Target, the phosphocarrier protein HPr from Bacillales: MIEKKVVVGLPHGLHARPAANFVKLATTFKSEIKLVKNEKEANGKSIMGVMASAIAKGDEISLVANGVDEAEAIAALEKVLLEEE

Starting binder, a nanobody numbered sequentially along its chain: QVQLQESGGGLVQPGGSLRLSCAASGSTHRILRRGWYRQPPGKQREWVATIAPLYGPDYADSVKGRFAISRDNAKNTVYLQMNDLKPEDTAVYYCNAIGILGDSWGQGTQVTVSS

Co-folded model of the target and the binder:
């Protein structure tokens, strides 16, 4: 299991298109993926869970991956959270 | 379906270099990303490097700065340039391809770093 703290760089946060892109990429990994904000967890493979998390630019969140490809998943998904659109 | 064939493994001295190749055939237009994993003796398979069309390469911390992943689209081949090899890099190296319909893996190629 890997947990990495990320300050979200997405200009409009993790909603709509960025949320869809994140979930699409996350579902290609075998690891369980979680986003944690204020001790509240969201399933990173659930579009409804991700959008409901209301993650915004500048939020410090935890990206959590647990599985055989957890290191690869963290590297890929962190880039999505840090990218400027 | 995608078929993968690794080559380029072998025995090398510490500090040496090897270049691994992974040729893909079959339905290669459905590949989302390609990469390398390795299985050291008596250990679980671990991630080494990934390359994808839409974003740059990524590396495990243990190989960053020493290994370089690249691709040749005309040959449907992915390479792993391994420089400054250490005994800890000894493993069976597997290439993979992650596709829309599933993952494909090569048979593995042995890399041994020893004096």
């Amino acid at each position: 299991m890997i947990e990495k703290k990320v300050v979200v760089g997405l200009p409009h946060g993790l909603h709509a298109r960025p949320a869809a892109n994140f979930v699409k990429l996350a579902t290609t990994f075998k690891s369980e993926i979680k986003l944690v904000k204020n001790e509240k967890e969201a399933n990173g493979k659930s579009i409804m869970g991700v959008m409901a998390s209301a993650i915004a630019k500048g939020d410090e969140i935890s990206l959590v991956a647990n599985g055989v490809d957890e290191a690869e998943a963290i590297a890929a998904l962190e880039k999505v959270l840090l990218e400027e659109e | 379906q995608v078929q993968l064939q690794e080559s380029g493994g072998g025995l090398v001295q510490p500090g040496g270099s090897l270049r691994l190749s992974c040729a893909a055939s079959g339905s290669t237009h459905r590949i989302l990303r390609r990469g390398w994993y390795r299985q050291p003796p008596g250990k679980q398979r671990e991630w080494v490097a990934t390359i994808a069309p839409l974003y740059g390469p990524d590396y495990a911390d243990s190989v960053k700065g020493r290994f370089a992943i690249s691709r040749d689209n005309a040959k449907n081949t992915v390479y792993l340039q391994m420089n400054d090899l250490k005994p800890e890099d000894t493993a069976v190296y597997y290439c993979n391809a992650i596709g829309i319909l599933g993952d494909s893996w090569g048979q593995g190629t042995q890399v041994t770093v020893s004096s």

The site is a largely helical face of HPr. At the start, the binder's Arg33, Tyr37 and Thr50 meet target Glu72, while its Trp47 lies over target Ala71, Glu72 and Ala75. All structures and outcomes here are predicted, not measured. Each round edits the template, meaning the best design so far.

Round 1 changes binder Leu32 to Glu and Tyr55 to Gly, and predicted engagement is reduced. Leu32, in CDR1, only grazes target Thr28, whereas Glu32 lies against Leu25 and Ala76 and forms a salt bridge with Lys79. In CDR2, Gly55 trades the ring's contact with target Ala76 for a backbone hydrogen bond to Glu72. The binder sits differently, and neither edit can be blamed alone.

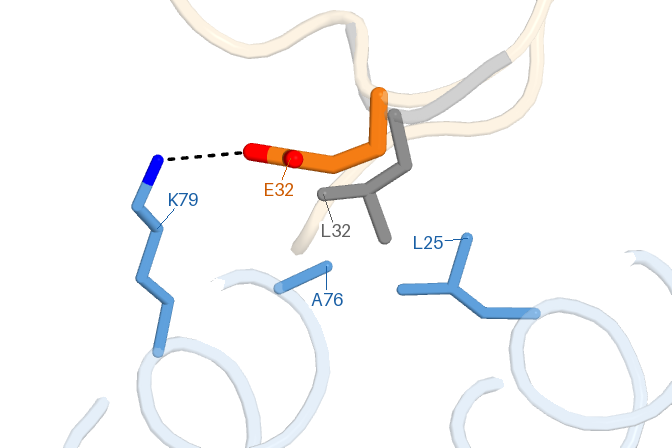
Leu32 to Glu near target Leu25, Ala76 and Lys79, with the old binder laid onto the new pose (old side chain gray, new orange, target residues blue). Throughout, dashed lines are the polar contacts of just the one model drawn; some don't hold up in repeat predictions, and the text doesn't count them.

In round 2, carrying Arg33 to Lys, the modelled complex appears far less stable than the template. This CDR1 arginine hydrogen bonds to the side chain and backbone of target Thr28, rests against Phe29 and pairs with Glu72. Lysine yields no reliable pose, so charge alone seems insufficient: its single amine probably cannot replace the broad guanidinium group.

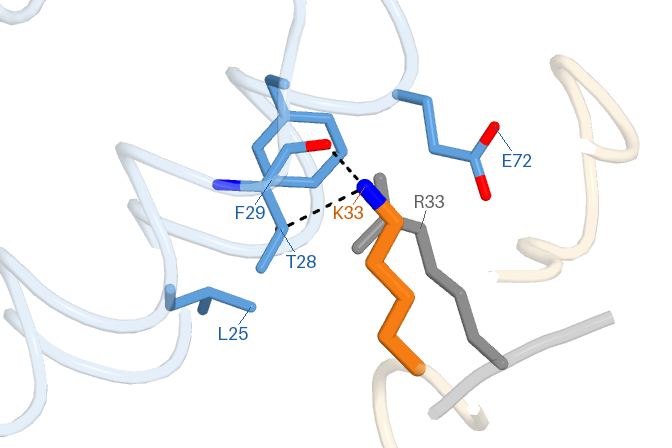
Arg33 to Lys, with target Leu25, Thr28, Phe29 and Glu72.

Round 3, Ile98 to Thr in CDR3, leaves a much weaker predicted binder. Ile98 only brushes target Thr28, yet with threonine the binder cannot be placed with confidence. So faint a contact does not explain the loss; isoleucine may support the loop's shape.

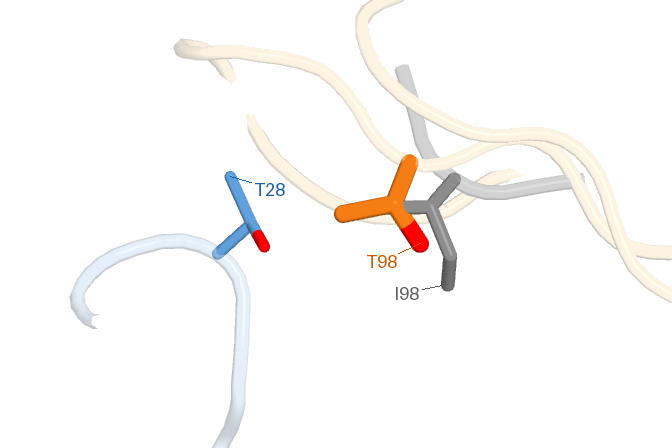
Ile98 to Thr beside target Thr28.

After round 4's Leu32 to Arg and Ile98 to Ala, the binder is expected to hold on far more loosely. Both original residues skim target Thr28, and no dependable pose emerges. The result fits a need for nonpolar bulk at 98, but the arginine could also be responsible.

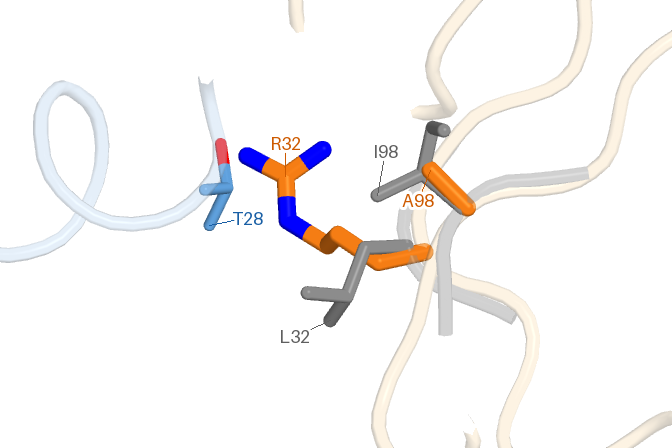
Leu32 to Arg and Ile98 to Ala near target Thr28, with the variant laid onto the earlier pose.

Round 5 pairs Asp58 to Val with Ile100 to Ala, and the computed call is better. In CDR2, Val58 gives up the salt bridge to target Lys79 but still lies against that residue and Ala75. Binder Leu54 gains contact with target Leu25 and Val80, and Tyr55 with Val80, while Tyr37 eases off Glu72. Valine plausibly suits the alanine and the lysine's hydrocarbon stem. Position 100 has no steady contact either way, but the credit cannot be divided. Both edits enter the template.

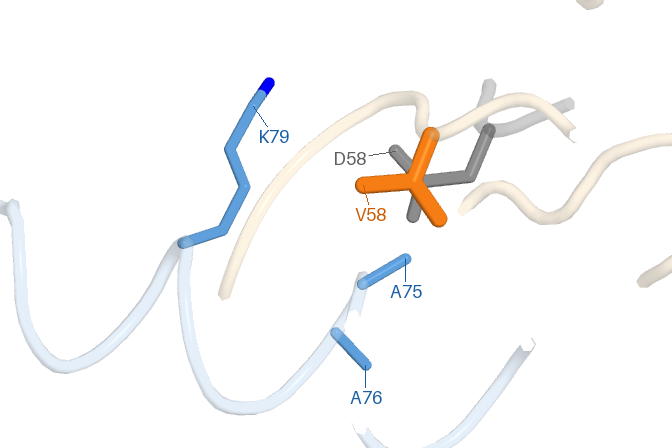
Asp58 to Val, with target Ala75, Ala76 and Lys79.

In round 6, Thr50 to Tyr sharply reduces predicted engagement. The CDR2 threonine sits against target Glu72 and hydrogen bonds to it, while tyrosine gives no trustworthy pose. The ring probably crowds a spot sized for a short side chain.

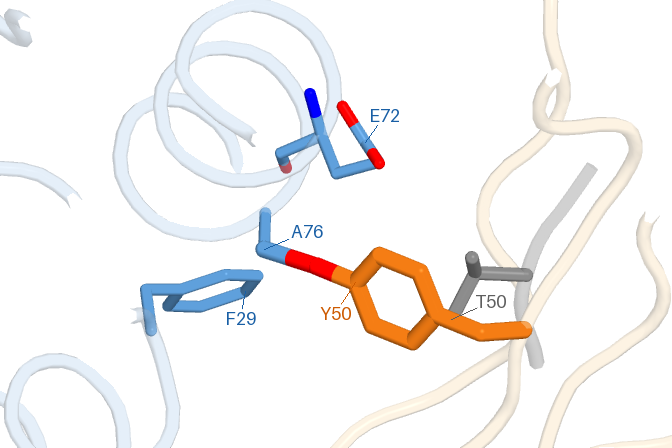
Thr50 to Tyr, with target Phe29, Glu72 and Ala76.

With Pro53 to Phe in round 7, the modelled complex appears more stable. Proline makes no lasting contact, and phenylalanine just reaches target Lys24. Larger changes occur nearby: binder Leu32 settles against target Lys24 and Thr28, and Arg33 against Thr28, while Leu54 leaves Leu25 and Val80, and Tyr55 leaves Ala76. Replacing the rigid proline may let CDR2 reseat. Phe53 is carried forward.

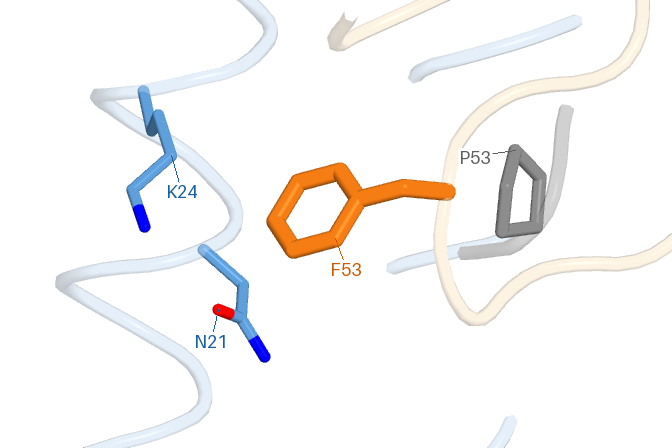
Pro53 to Phe near target Asn21 and Lys24.

Round 8, Phe53 to Tyr, leaves an about equally good binder in the prediction. The faint contact with target Lys24 disappears, suggesting that it matters little, and the hydroxyl finds no steady partner. The template keeps Phe53.

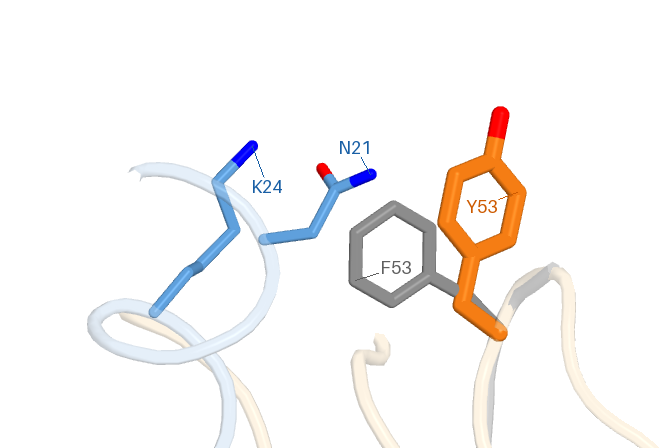
Phe53 to Tyr near target Asn21 and Lys24.

After Tyr55 to Asp in round 9, the predicted hold is much looser. In the template, Tyr55 now hydrogen bonds to target Asn21 and lies against Asn21 and Val80. Aspartate touches Lys79 instead and brings its negative charge close to Glu83, while binder Arg33 loses its close fit against Thr28. The missing ring and charge repulsion probably both contribute.

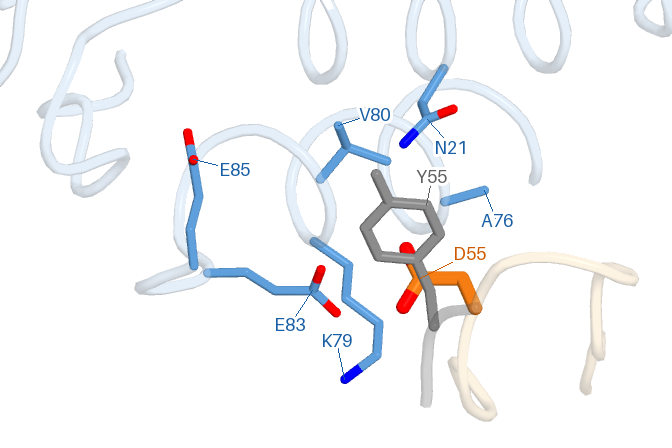
Tyr55 to Asp, with target Asn21, Ala76, Lys79, Val80, Glu83 and Glu85.

For round 10's Arg33 to Leu, the computed call is far worse. Arginine here lies along target Leu25, Thr28 and Phe29, bonding to Thr28 and Glu72. Leucine offers only nonpolar surface, and no convincing pose results. Taken with lysine, this suggests that the site needs arginine's reach, charge and hydrogen bond donors together.

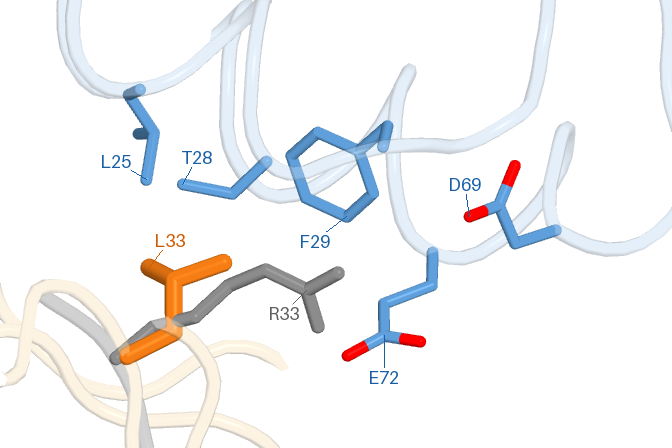
Arg33 to Leu, laid onto the earlier pose, with target Leu25, Thr28, Phe29, Asp69 and Glu72.

Round 11 changes Leu32 to Asn, and predicted engagement falls. Leucine rests on target Lys24 and Thr28, whereas asparagine keeps no steady contact. Binder Tyr55 swaps its hydrogen bond to target Asn21 for a backbone one with Lys79, Ala52 leaves Leu25, and Tyr37 loses the close contact it had regained with Glu72. A nonpolar residue seems preferable at 32, consistent with the earlier paired edits.

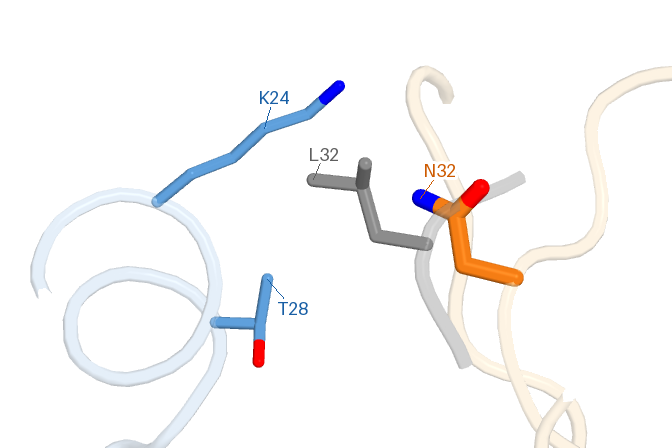
Leu32 to Asn, with target Lys24 and Thr28.

Carrying Phe53 to Asp and Val58 to Tyr in round 12, the modelled complex appears far less stable. Asp53 makes no lasting contact, and Tyr58 meets the same target residues as valine: Ala75, Ala76 and Lys79. Elsewhere, binder Leu32 leaves target Lys24, Ala52 leaves Leu25, and Tyr55 loses its bond to Asn21. This round alone cannot separate the edits.

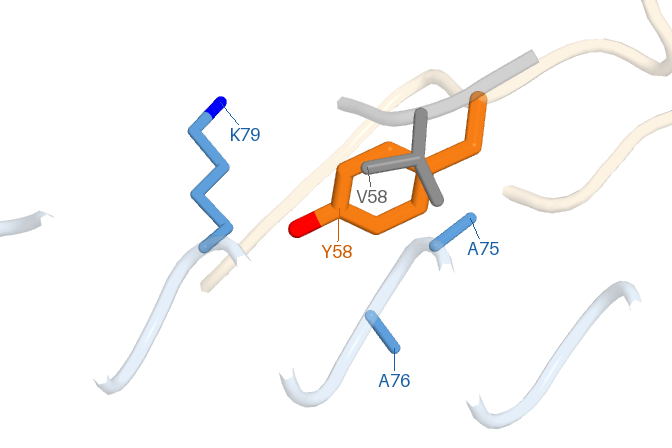
Val58 to Tyr, one of this round's edits, with target Ala75, Ala76 and Lys79.

Round 13, Val58 to Tyr alone, leaves a much weaker predicted binder. Tyrosine again keeps valine's partners, but binder Leu32 loses target Lys24 and Thr28, and Ala52 loses Leu25. The larger ring may prop the binder away from that helix. This edit suffices for a large loss, so the effect of Asp53 remains unknown.

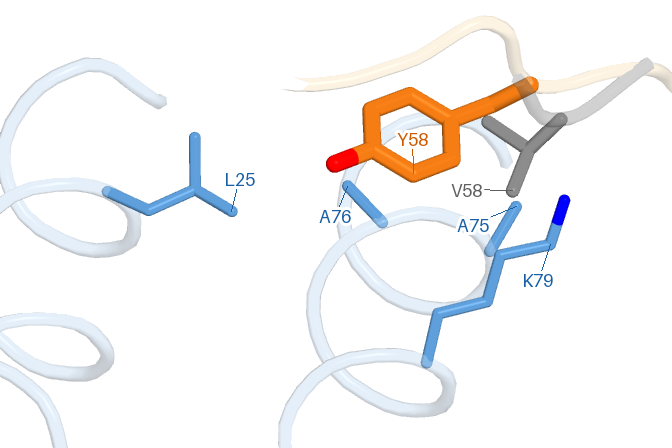
Val58 to Tyr, with target Leu25, Ala75, Ala76 and Lys79.

After Leu54 to Met in round 14, the binder is expected to hold about as tightly as the template. Leucine grazes target Asn21 and Glu85, and methionine only Asn21. This edge position seems to accept either nonpolar chain, and Leu54 stays.

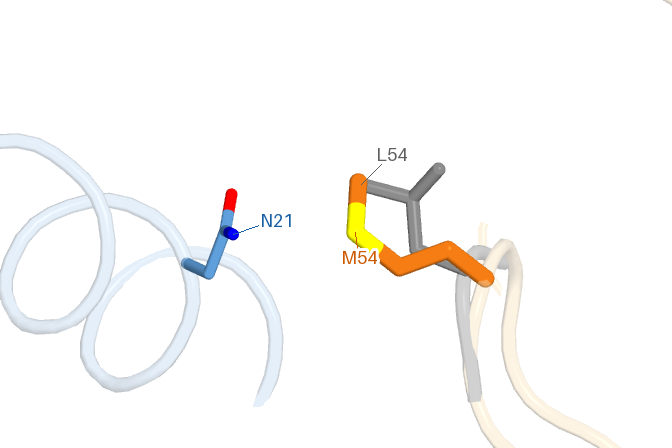
Leu54 to Met near target Asn21.

For round 15's Gly56 to Ser, the computed call is better. The CDR2 glycine hardly reaches target Lys79 and Glu83, while serine hydrogen bonds to both and adds a backbone bond with Glu83. Binder Leu54 also gains contact with target Glu85, and Tyr55 with Lys79. A small hydroxyl that can both donate and accept plausibly suits these opposite charges. Ser56 joins the template.

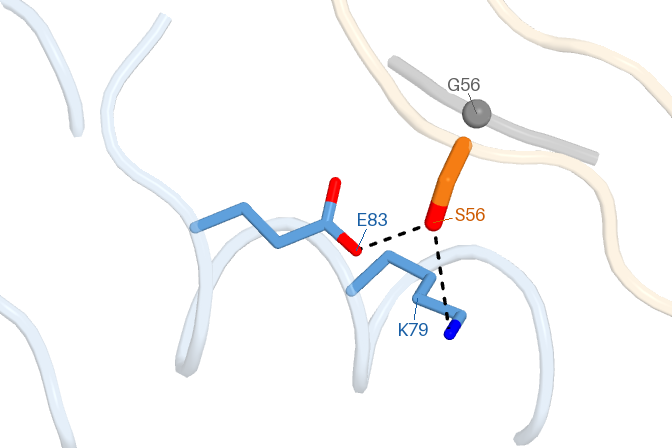
Gly56 to Ser, with target Lys79 and Glu83.

In round 16, Gly99 to Gln lowers predicted engagement. Neither residue has a steady target contact from this CDR3 position. Binder Tyr55 gains target Leu25 and Ala76, but Leu32 loses Lys24, and both Arg33 and Ala52 lose Leu25. The effect looks indirect, perhaps through a loop shape that depends on glycine. Gly99 stays.

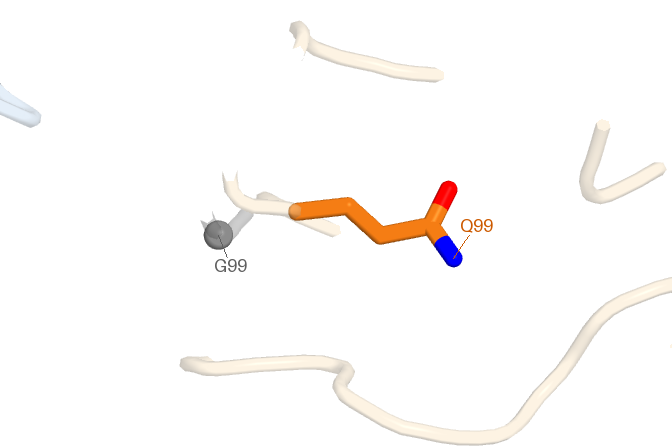
Gly99 to Gln, with no target residue close enough to be drawn.

The best design overall is the round 15 template, carrying Pro53 to Phe, Gly56 to Ser, Asp58 to Val and Ile100 to Ala. It is predicted to bind far better than the start, with a confidently modelled interface.

Its sequence: QVQLQESGGGLVQPGGSLRLSCAASGSTHRILRRGWYRQPPGKQREWVATIAFLYSPVYADSVKGRFAISRDNAKNTVYLQMNDLKPEDTAVYYCNAIGALGDSWGQGTQVTVSS

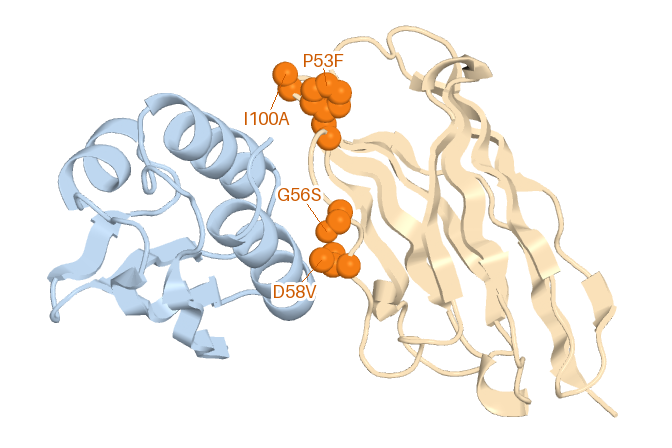
The whole final complex, target pale blue and binder pale orange, with side chains that differ from the start as orange spheres.

The predictions favor a binder that surrounds target Glu72 with Arg33, Tyr37 and a short hydroxyl-bearing Thr50, with the arginine also bonding to Thr28. Framework Tyr37 and Trp47 contribute contacts but remain untested. Binder Leu32, Ala52 and Ile98 supply nonpolar cover for target Lys24, Leu25 and Thr28. In CDR2, the favored set is an aromatic at 53, leucine or methionine at 54, tyrosine at 55 to span target Asn21 and Val80, and serine at 56 to link Lys79 and Glu83. Compact valine fits at 58, over target Ala75 and Ala76, though its benefit is not separated from that of Ala100.

The predictions argue against replacing binder Arg33, even with lysine, and against bulky rings at 50 or 58. They also disfavor polar residues at 32 or 98, an acid at 55 near target Glu83, and glutamine in place of Gly99.